User: My target is a bacterial 4-carboxymuconolactone decarboxylase, and my binder is an antibody Fv.

Target sequence: MRKRLWPDEEGGIAFFRALDPDFADFIITHGYGAIYGDPTLDLRTRSLLTCAALAVMGRQRGIEAHFRGALNIGITGRELIAMLKQMGLYAGFATVNDAFRILKDVLDKRAAAER

Starting Fv: VH: QVQLVESGGGVVQPGRSLRLSCAASGFTLSNYAMHWIRQSPGKGLEWVAIIFLDASYKYYADSVKGRFTISRDNSKNTLYLQMNSLRAEDTAVYYCAKQLPDYLGDVRVMNVWGQGTTVTVSS VL: DIQMTQSPSTLSTSVGDRVTITCRASQSIYDYLAWYQQKPGKAPKLLIYKASTLQSGVPSRFSGSGSGTEFTLTISSLQPDDFATYYCQQYYNGITFGQGTKLEIK

The predicted pose of the binder on its target:
Amino acid sequence: MRKRLWPDEEGGIAFFRALDPDFADFIITHGYGAIYGDPTLDLRTRSLLTCAALAVMGRQRGIEAHFRGALNIGITGRELIAMLKQMGLYAGFATVNDAFRILKDVLDKRAAAER
Amino acid sequence: QVQLVESGGGVVQPGRSLRLSCAASGFTLSNYAMHWIRQSPGKGLEWVAIIFLDASYKYYADSVKGRFTISRDNSKNTLYLQMNSLRAEDTAVYYCAKQLPDYLGDVRVMNVWGQGTTVTVSS
Amino acid sequence: DIQMTQSPSTLSTSVGDRVTITCRASQSIYDYLAWYQQKPGKAPKLLIYKASTLQSGVPSRFSGSGSGTEFTLTISSLQPDDFATYYCQQYYNGITFGQGTKLEIK
């Protein structure tokens, strides 16, 4: 991934670009560019980790966007469900309930669009 | 009507390159995982490559990794397979195929196939 | 890689017969198994996925069964249109196909 941003990250960058263009450029280059440019973790692994982190944090922005992003790179709905179960085991299942509901909404919308 | 049409096959010498095209109609190509599969008398059906909805994410069979590149042009609704350093064992009919939509996304089967284009690698 | 072995390689049979084709996986693939039909000069056509789920538009005389390492495709009463080559495909880990079973008129 060559510094491609997820939709929620684009929204955050757009806010900083309007407020402080130099800081927006810094975030893109040194935040997302440097971290995602490191080959130690592949995009699939990074996407699962991000989804897991957002799911455990609860009502974080971008859960929906990162689930869509994960599905778009070949991570399956079954794998995302397994990830949420794993996170629920350690963080408590009530903690990940909203993420399960968001995942269902994402999968439902994708199934409807495929008609 | 949903349709895939391959083109670009032919007879080439070993070590040469060839680019296959797959024109899609009746659906938007970028909304589905797309595959190349080839068929030869010696090896039968063999999966070659996949491109996901995010076109920067791709996988290849070991037999073609480093030599073949799958890509697409969304404005032309067309899938491509760039085949470099061709070998005799690459001789096959090449099919492009659309992955079956599945709610959870773990049913990796092909519900729409093109009619194929023949690649022959011989001296 | 997961190897898929079909048997028999060729089956001679008559219209109206009940036909069974077997596919065996080198390790458990659970129910991650599909069947395709291919006629000469044509692309494969999806018949069954998830071992037993019939694809839309496929006649009900086709059925699939099995899980783990052993799978069967059954045609309950063979029709003239059913003479073709049949392939199984696993999708549990990567994608691999069986070598095919040719169904011929006796």

Where does the antibody sit?

Advisor: Its heavy-chain loops meet a surface of helices and loops, mainly target Asn72 to Arg78 and Leu107 to Glu114. All structures and binding outcomes here are computed, not measured. H: and L: mark the antibody's heavy and light chains, target residues have no prefix, and numbering is sequential along each chain.

User: What does H:p.Leu53Ile/H:p.Pro101Ala do in the first round?

Advisor: Predicted affinity is about unchanged, so the starting design remains the current lead. In CDR-H2, H:Ile53 keeps leucine's packing and backbone hydrogen bond with Asn72, a bond that needs no particular side chain. In CDR-H3, H:Ala101 rests against Glu114 as proline does.

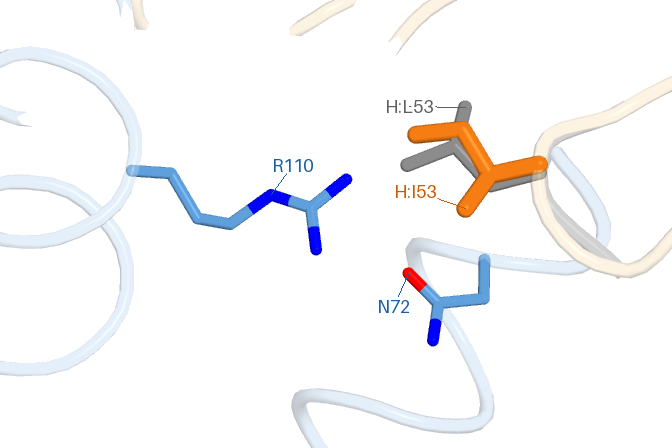
H:p.Leu53Ile beside Asn72 and Arg110, with the old side chain gray, the new one orange and target residues blue. In every panel, a dashed line is a polar contact in that particular model; the text follows the consensus of the predictions, so the two can differ.

User: What about H:p.Asp106Ser?

Advisor: It comes out behind in the prediction and is dropped. H:Asp106 in CDR-H3 lies against Thr76 and Arg78 and forms a salt bridge with the arginine. Serine offers Arg78 only a hydrogen bond. Although H:Leu104 gains a backbone bond to Arg78, these neutral contacts apparently cannot replace the charge pair and its packing.

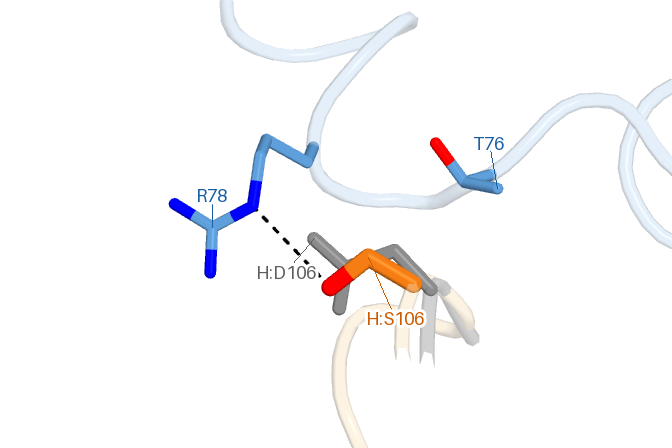
H:p.Asp106Ser with target Thr76 and Arg78.

User: How does H:p.Tyr32Thr/H:p.Ala33Asn fare?

Advisor: The modelled interface improves, making this the current lead. In CDR-H1, H:Tyr32 touches Glu114 and hydrogen-bonds to its backbone, while threonine makes no lasting target contact. Neither does alanine or asparagine at H:33. Elsewhere, H:Tyr103 gains a hydrogen bond to the backbone of target Lys104. CDR-H3 may settle differently, but the contacts do not fully explain the gain, and neither swap can be credited alone.

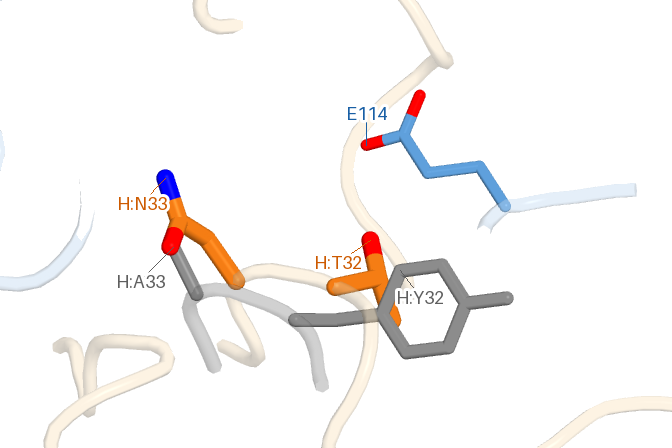
H:p.Tyr32Thr/H:p.Ala33Asn with target Glu114.

User: On that background, what happens with H:p.Leu53Lys/H:p.Asp54Ser?

Advisor: It is roughly level by the score, and the current lead stays. H:Lys53 trades leucine's packing against Asn72 for a salt bridge with Glu114, but also comes near the positive Arg110. H:Ser54 only grazes Asn72, whereas aspartate has a backbone bond to it and lies against both Asn72 and Ile73. H:Phe52 also loses touch with Ile73. The new attraction may offset the repulsion and lost packing.

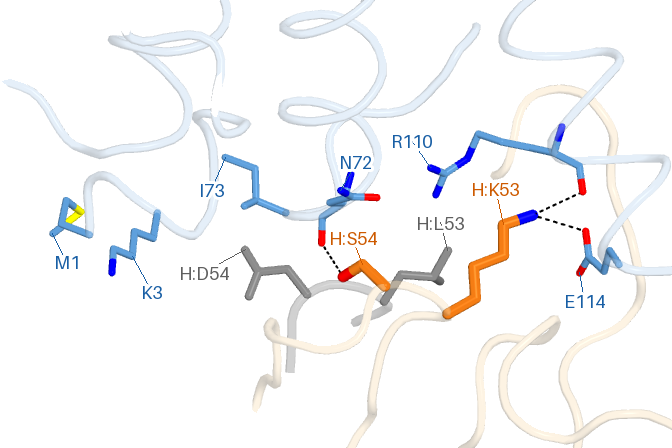
H:p.Leu53Lys/H:p.Asp54Ser with target Asn72, Ile73, Arg110 and Glu114.

User: And H:p.Tyr103Gln/H:p.Leu104Asp?

Advisor: Predicted affinity decreases sharply, so neither swap is kept. In the current lead, H:Tyr103 lies across Leu107, Asp108 and Ala111, hydrogen-bonding to Asp108 and the Lys104 backbone. Its CDR-H3 neighbour H:Leu104 covers Gly77 and Arg78 and shares a backbone bond with Gly77.

The variant cannot be placed reliably, so its contacts are unknown. Replacing two largely hydrophobic side chains with polar ones plausibly removes important packing, though their separate costs are unclear.

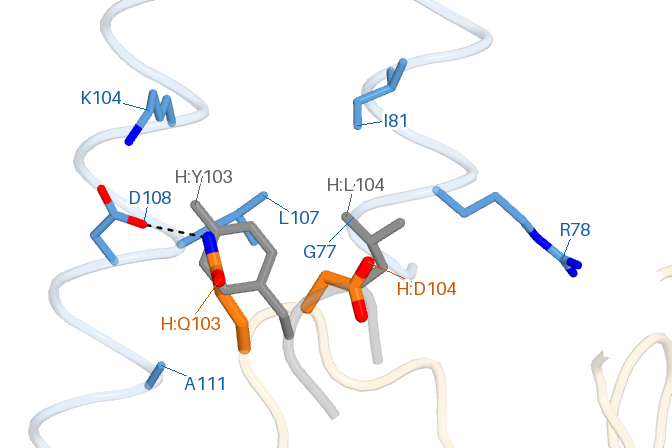
H:p.Tyr103Gln/H:p.Leu104Asp with target Gly77, Arg78, Leu107, Asp108 and Ala111.

User: What does H:p.Tyr103His do alone?

Advisor: It falls far behind in the prediction, and tyrosine stays. Histidine still touches Leu107 and hydrogen-bonds to Asp108, but loses the packing against Asp108 and Ala111 and the bond to the Lys104 backbone. This single swap suggests that an aromatic ring with a hydrogen-bonding group is not enough: tyrosine's larger surface and longer reach seem to matter on this helix.

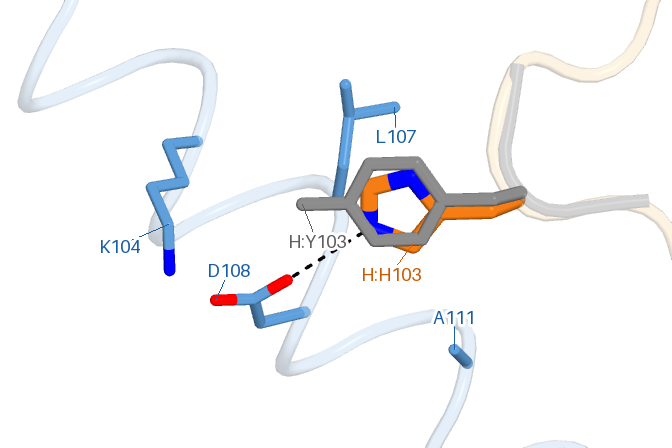
H:p.Tyr103His with target Lys104, Leu107, Asp108 and Ala111.

User: How about H:p.Asp54Phe?

Advisor: Predicted affinity holds about steady, and the swap is not carried forward. Phenylalanine gives up aspartate's contacts with Asn72 and Ile73 and leans on Arg110 and Ala113. Around it, H:Ala55 meets Asn72 and H:Tyr59 bonds to the Ile73 backbone, while H:Phe52 leaves Ile73 and H:Leu53 leaves Asn72. CDR-H2 seems to exchange one set of contacts for another of similar worth.

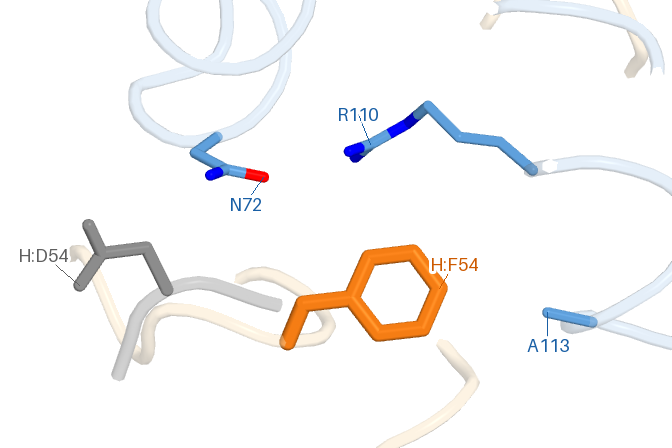
H:p.Asp54Phe with target Asn72, Arg110 and Ala113, the old binder laid onto the new pose.

User: What comes of H:p.Tyr57Asp/H:p.Tyr103Trp?

Advisor: The modelled interface deteriorates severely, leaving the current lead in place. H:Tyr57 in CDR-H2 normally touches the hydrophobic Leu43 and Ile73, and H:Tyr103 spans Leu107, Asp108 and Ala111. No trustworthy arrangement emerges for the variant. Aspartate may be unwelcome beside nonpolar residues, and tryptophan is bulkier than tyrosine and lacks its hydroxyl, but this round cannot separate those explanations.

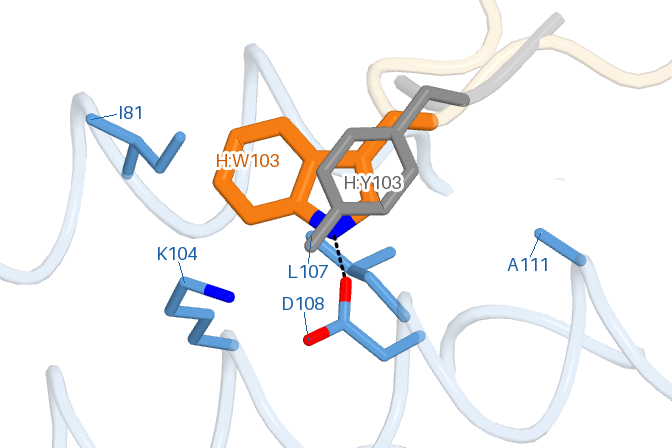
H:p.Tyr103Trp with target Ile81, Lys104, Leu107, Asp108 and Ala111.

User: And H:p.Tyr57Trp?

Advisor: This variant is inferior by the score and is set aside. Tryptophan keeps Leu43 and Ile73 and also reaches Met1, Arg4 and Asn72, while H:Asn31, H:Ala55 and H:Tyr59 gain contacts. However, H:Phe52 loses Ile73, H:Leu53 loses its packing against Asn72, and H:Asp54 loses its backbone bond to Asn72. The larger ring may push the loop out of a better fit, so touching more residues need not help.

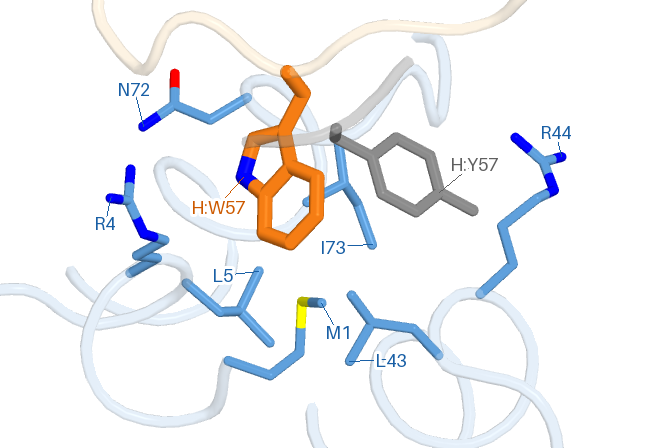
H:p.Tyr57Trp with target Met1, Arg4, Leu43, Asn72 and Ile73.

User: What about H:p.Tyr57Ala?

Advisor: Predicted affinity increases, and this becomes the current lead. Alanine keeps the contact with Ile73 and gives up Leu43, which does not itself explain a gain. Taken with the tryptophan result, it suggests that a small nonpolar side chain lets CDR-H2 sit more comfortably than a large ring does.

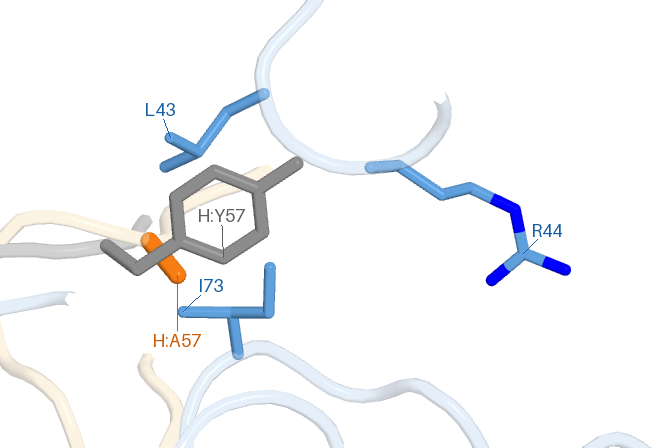
H:p.Tyr57Ala with target Leu43, Arg44 and Ile73.

User: How does H:p.Phe52Leu/H:p.Pro101Lys compare with that design?

Advisor: It is far inferior by the score, so both swaps are discarded. In the current lead, H:Phe52 rests on Ile73 and Gly74, while H:Pro101 only brushes Glu114. The variant's position on the target is too uncertain to read contacts from. Leucine may cover that patch less well than a flat ring, or lysine's charge and flexibility may disturb CDR-H3.

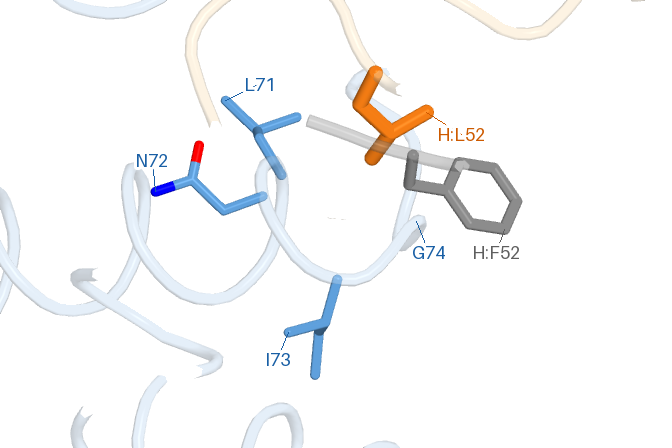
H:p.Phe52Leu with target Leu71, Asn72, Ile73 and Gly74.

User: What happens with H:p.Thr32Asn/H:p.Pro101Ala/H:p.Leu104Tyr?

Advisor: It comes out ahead in the prediction, and all three swaps enter the current lead. H:Tyr104 preserves leucine's backbone bond to Gly77 and its packing against Gly77 and Arg78, then extends to Ile81 and Leu107. H:Asn32 and H:Ala101 merely skim Arg115, and L:Lys50 in CDR-L2 now sits near Arg78, a possible repulsion. The added hydrophobic coverage is a plausible source of the gain, but no variant isolates it.

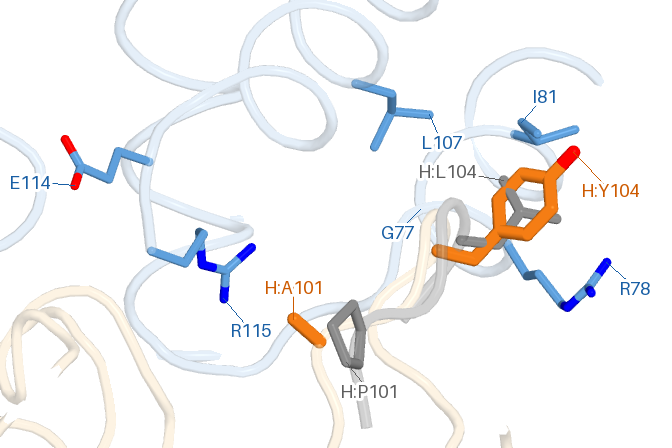
H:p.Pro101Ala/H:p.Leu104Tyr with target Gly77, Arg78, Ile81, Leu107, Glu114 and Arg115.

User: And H:p.Asn31Leu/H:p.Tyr103Ile/H:p.Tyr104Ile?

Advisor: Predicted affinity decreases greatly, and the current lead stands. Before the swaps, H:Asn31 in CDR-H1 meets Arg115 through packing and a backbone hydrogen bond, while the two tyrosines cover the helical surface around Ile81 and Leu107. Afterwards, there is no dependable model of the complex. Isoleucine is hydrophobic but short and branched, and its side chain cannot hydrogen-bond to Asp108. That may explain the loss, though the H:31 swap could contribute.

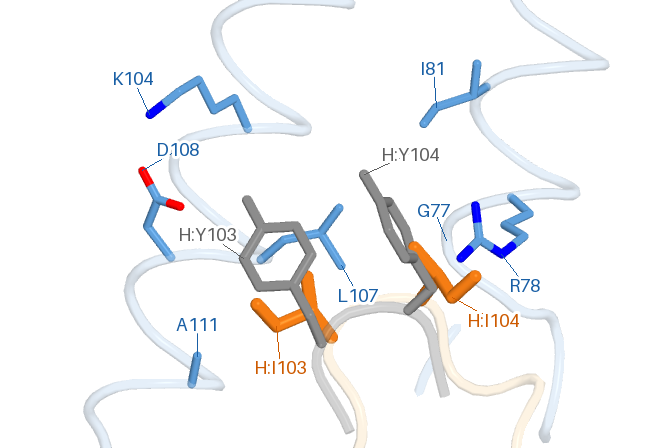
H:p.Tyr103Ile/H:p.Tyr104Ile with target Arg78, Ile81, Leu107 and Asp108, the variant laid onto the earlier design's pose.

User: What does H:p.Leu53Ile/L:p.Ile95Pro do?

Advisor: The prediction is essentially a tie, so neither swap is adopted. H:Ile53 again reproduces leucine's packing and backbone bond with Asn72. At L:95 in CDR-L3, neither isoleucine nor proline consistently touches the target.

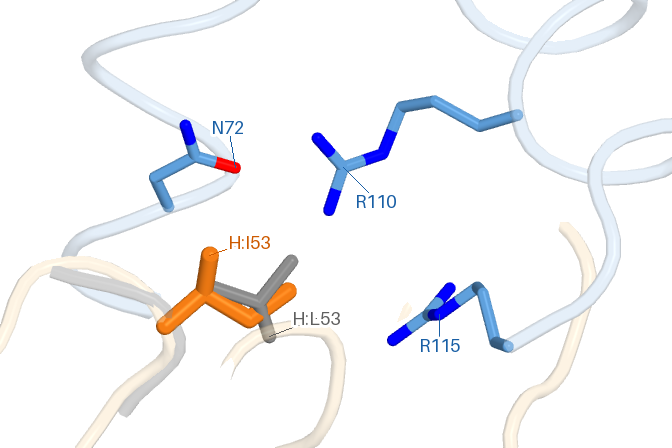
H:p.Leu53Ile with target Asn72, Arg110 and Arg115.

User: Which design is best overall?

Advisor: The design from round twelve, which comes out far ahead of the start in the prediction, with moderate confidence in its modelled interface. Its net changes are H:p.Tyr32Asn/H:p.Ala33Asn/H:p.Tyr57Ala/H:p.Pro101Ala/H:p.Leu104Tyr.

Final Fv: VH: QVQLVESGGGVVQPGRSLRLSCAASGFTLSNNNMHWIRQSPGKGLEWVAIIFLDASAKYYADSVKGRFTISRDNSKNTLYLQMNSLRAEDTAVYYCAKQLADYYGDVRVMNVWGQGTTVTVSS VL: DIQMTQSPSTLSTSVGDRVTITCRASQSIYDYLAWYQQKPGKAPKLLIYKASTLQSGVPSRFSGSGSGTEFTLTISSLQPDDFATYYCQQYYNGITFGQGTKLEIK

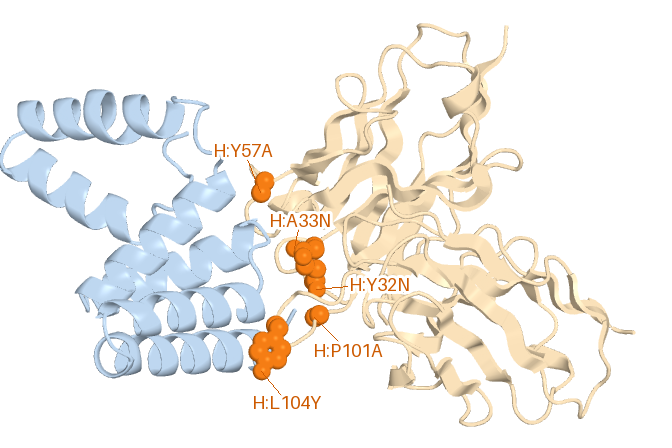
The whole final complex, with the target pale blue, the binder pale orange and side chains that differ from the start as orange spheres.

User: So what does this target want from a binder?

Advisor: The predictions favor an interface carried largely by CDR-H3. Single swaps support tyrosine at H:103, covering Leu107 and Ala111 and bonding to Asp108, and aspartate at H:106, pairing with Arg78. Tyrosine at H:104 appears to suit Ile81 and Leu107, although that evidence comes from a combined change.

In CDR-H2, they favor a small nonpolar residue at H:57 beside Ile73. The best design also keeps H:Phe52 over Ile73 and Gly74, with backbone bonds from H:53 and H:54 to Asn72. Those last two positions tolerate varied side chains.

The predictions argue against tryptophan at H:57, removing the charge at H:106 and, above all, replacing H:Tyr103: every variant that does so, alone or with other swaps, falls far behind.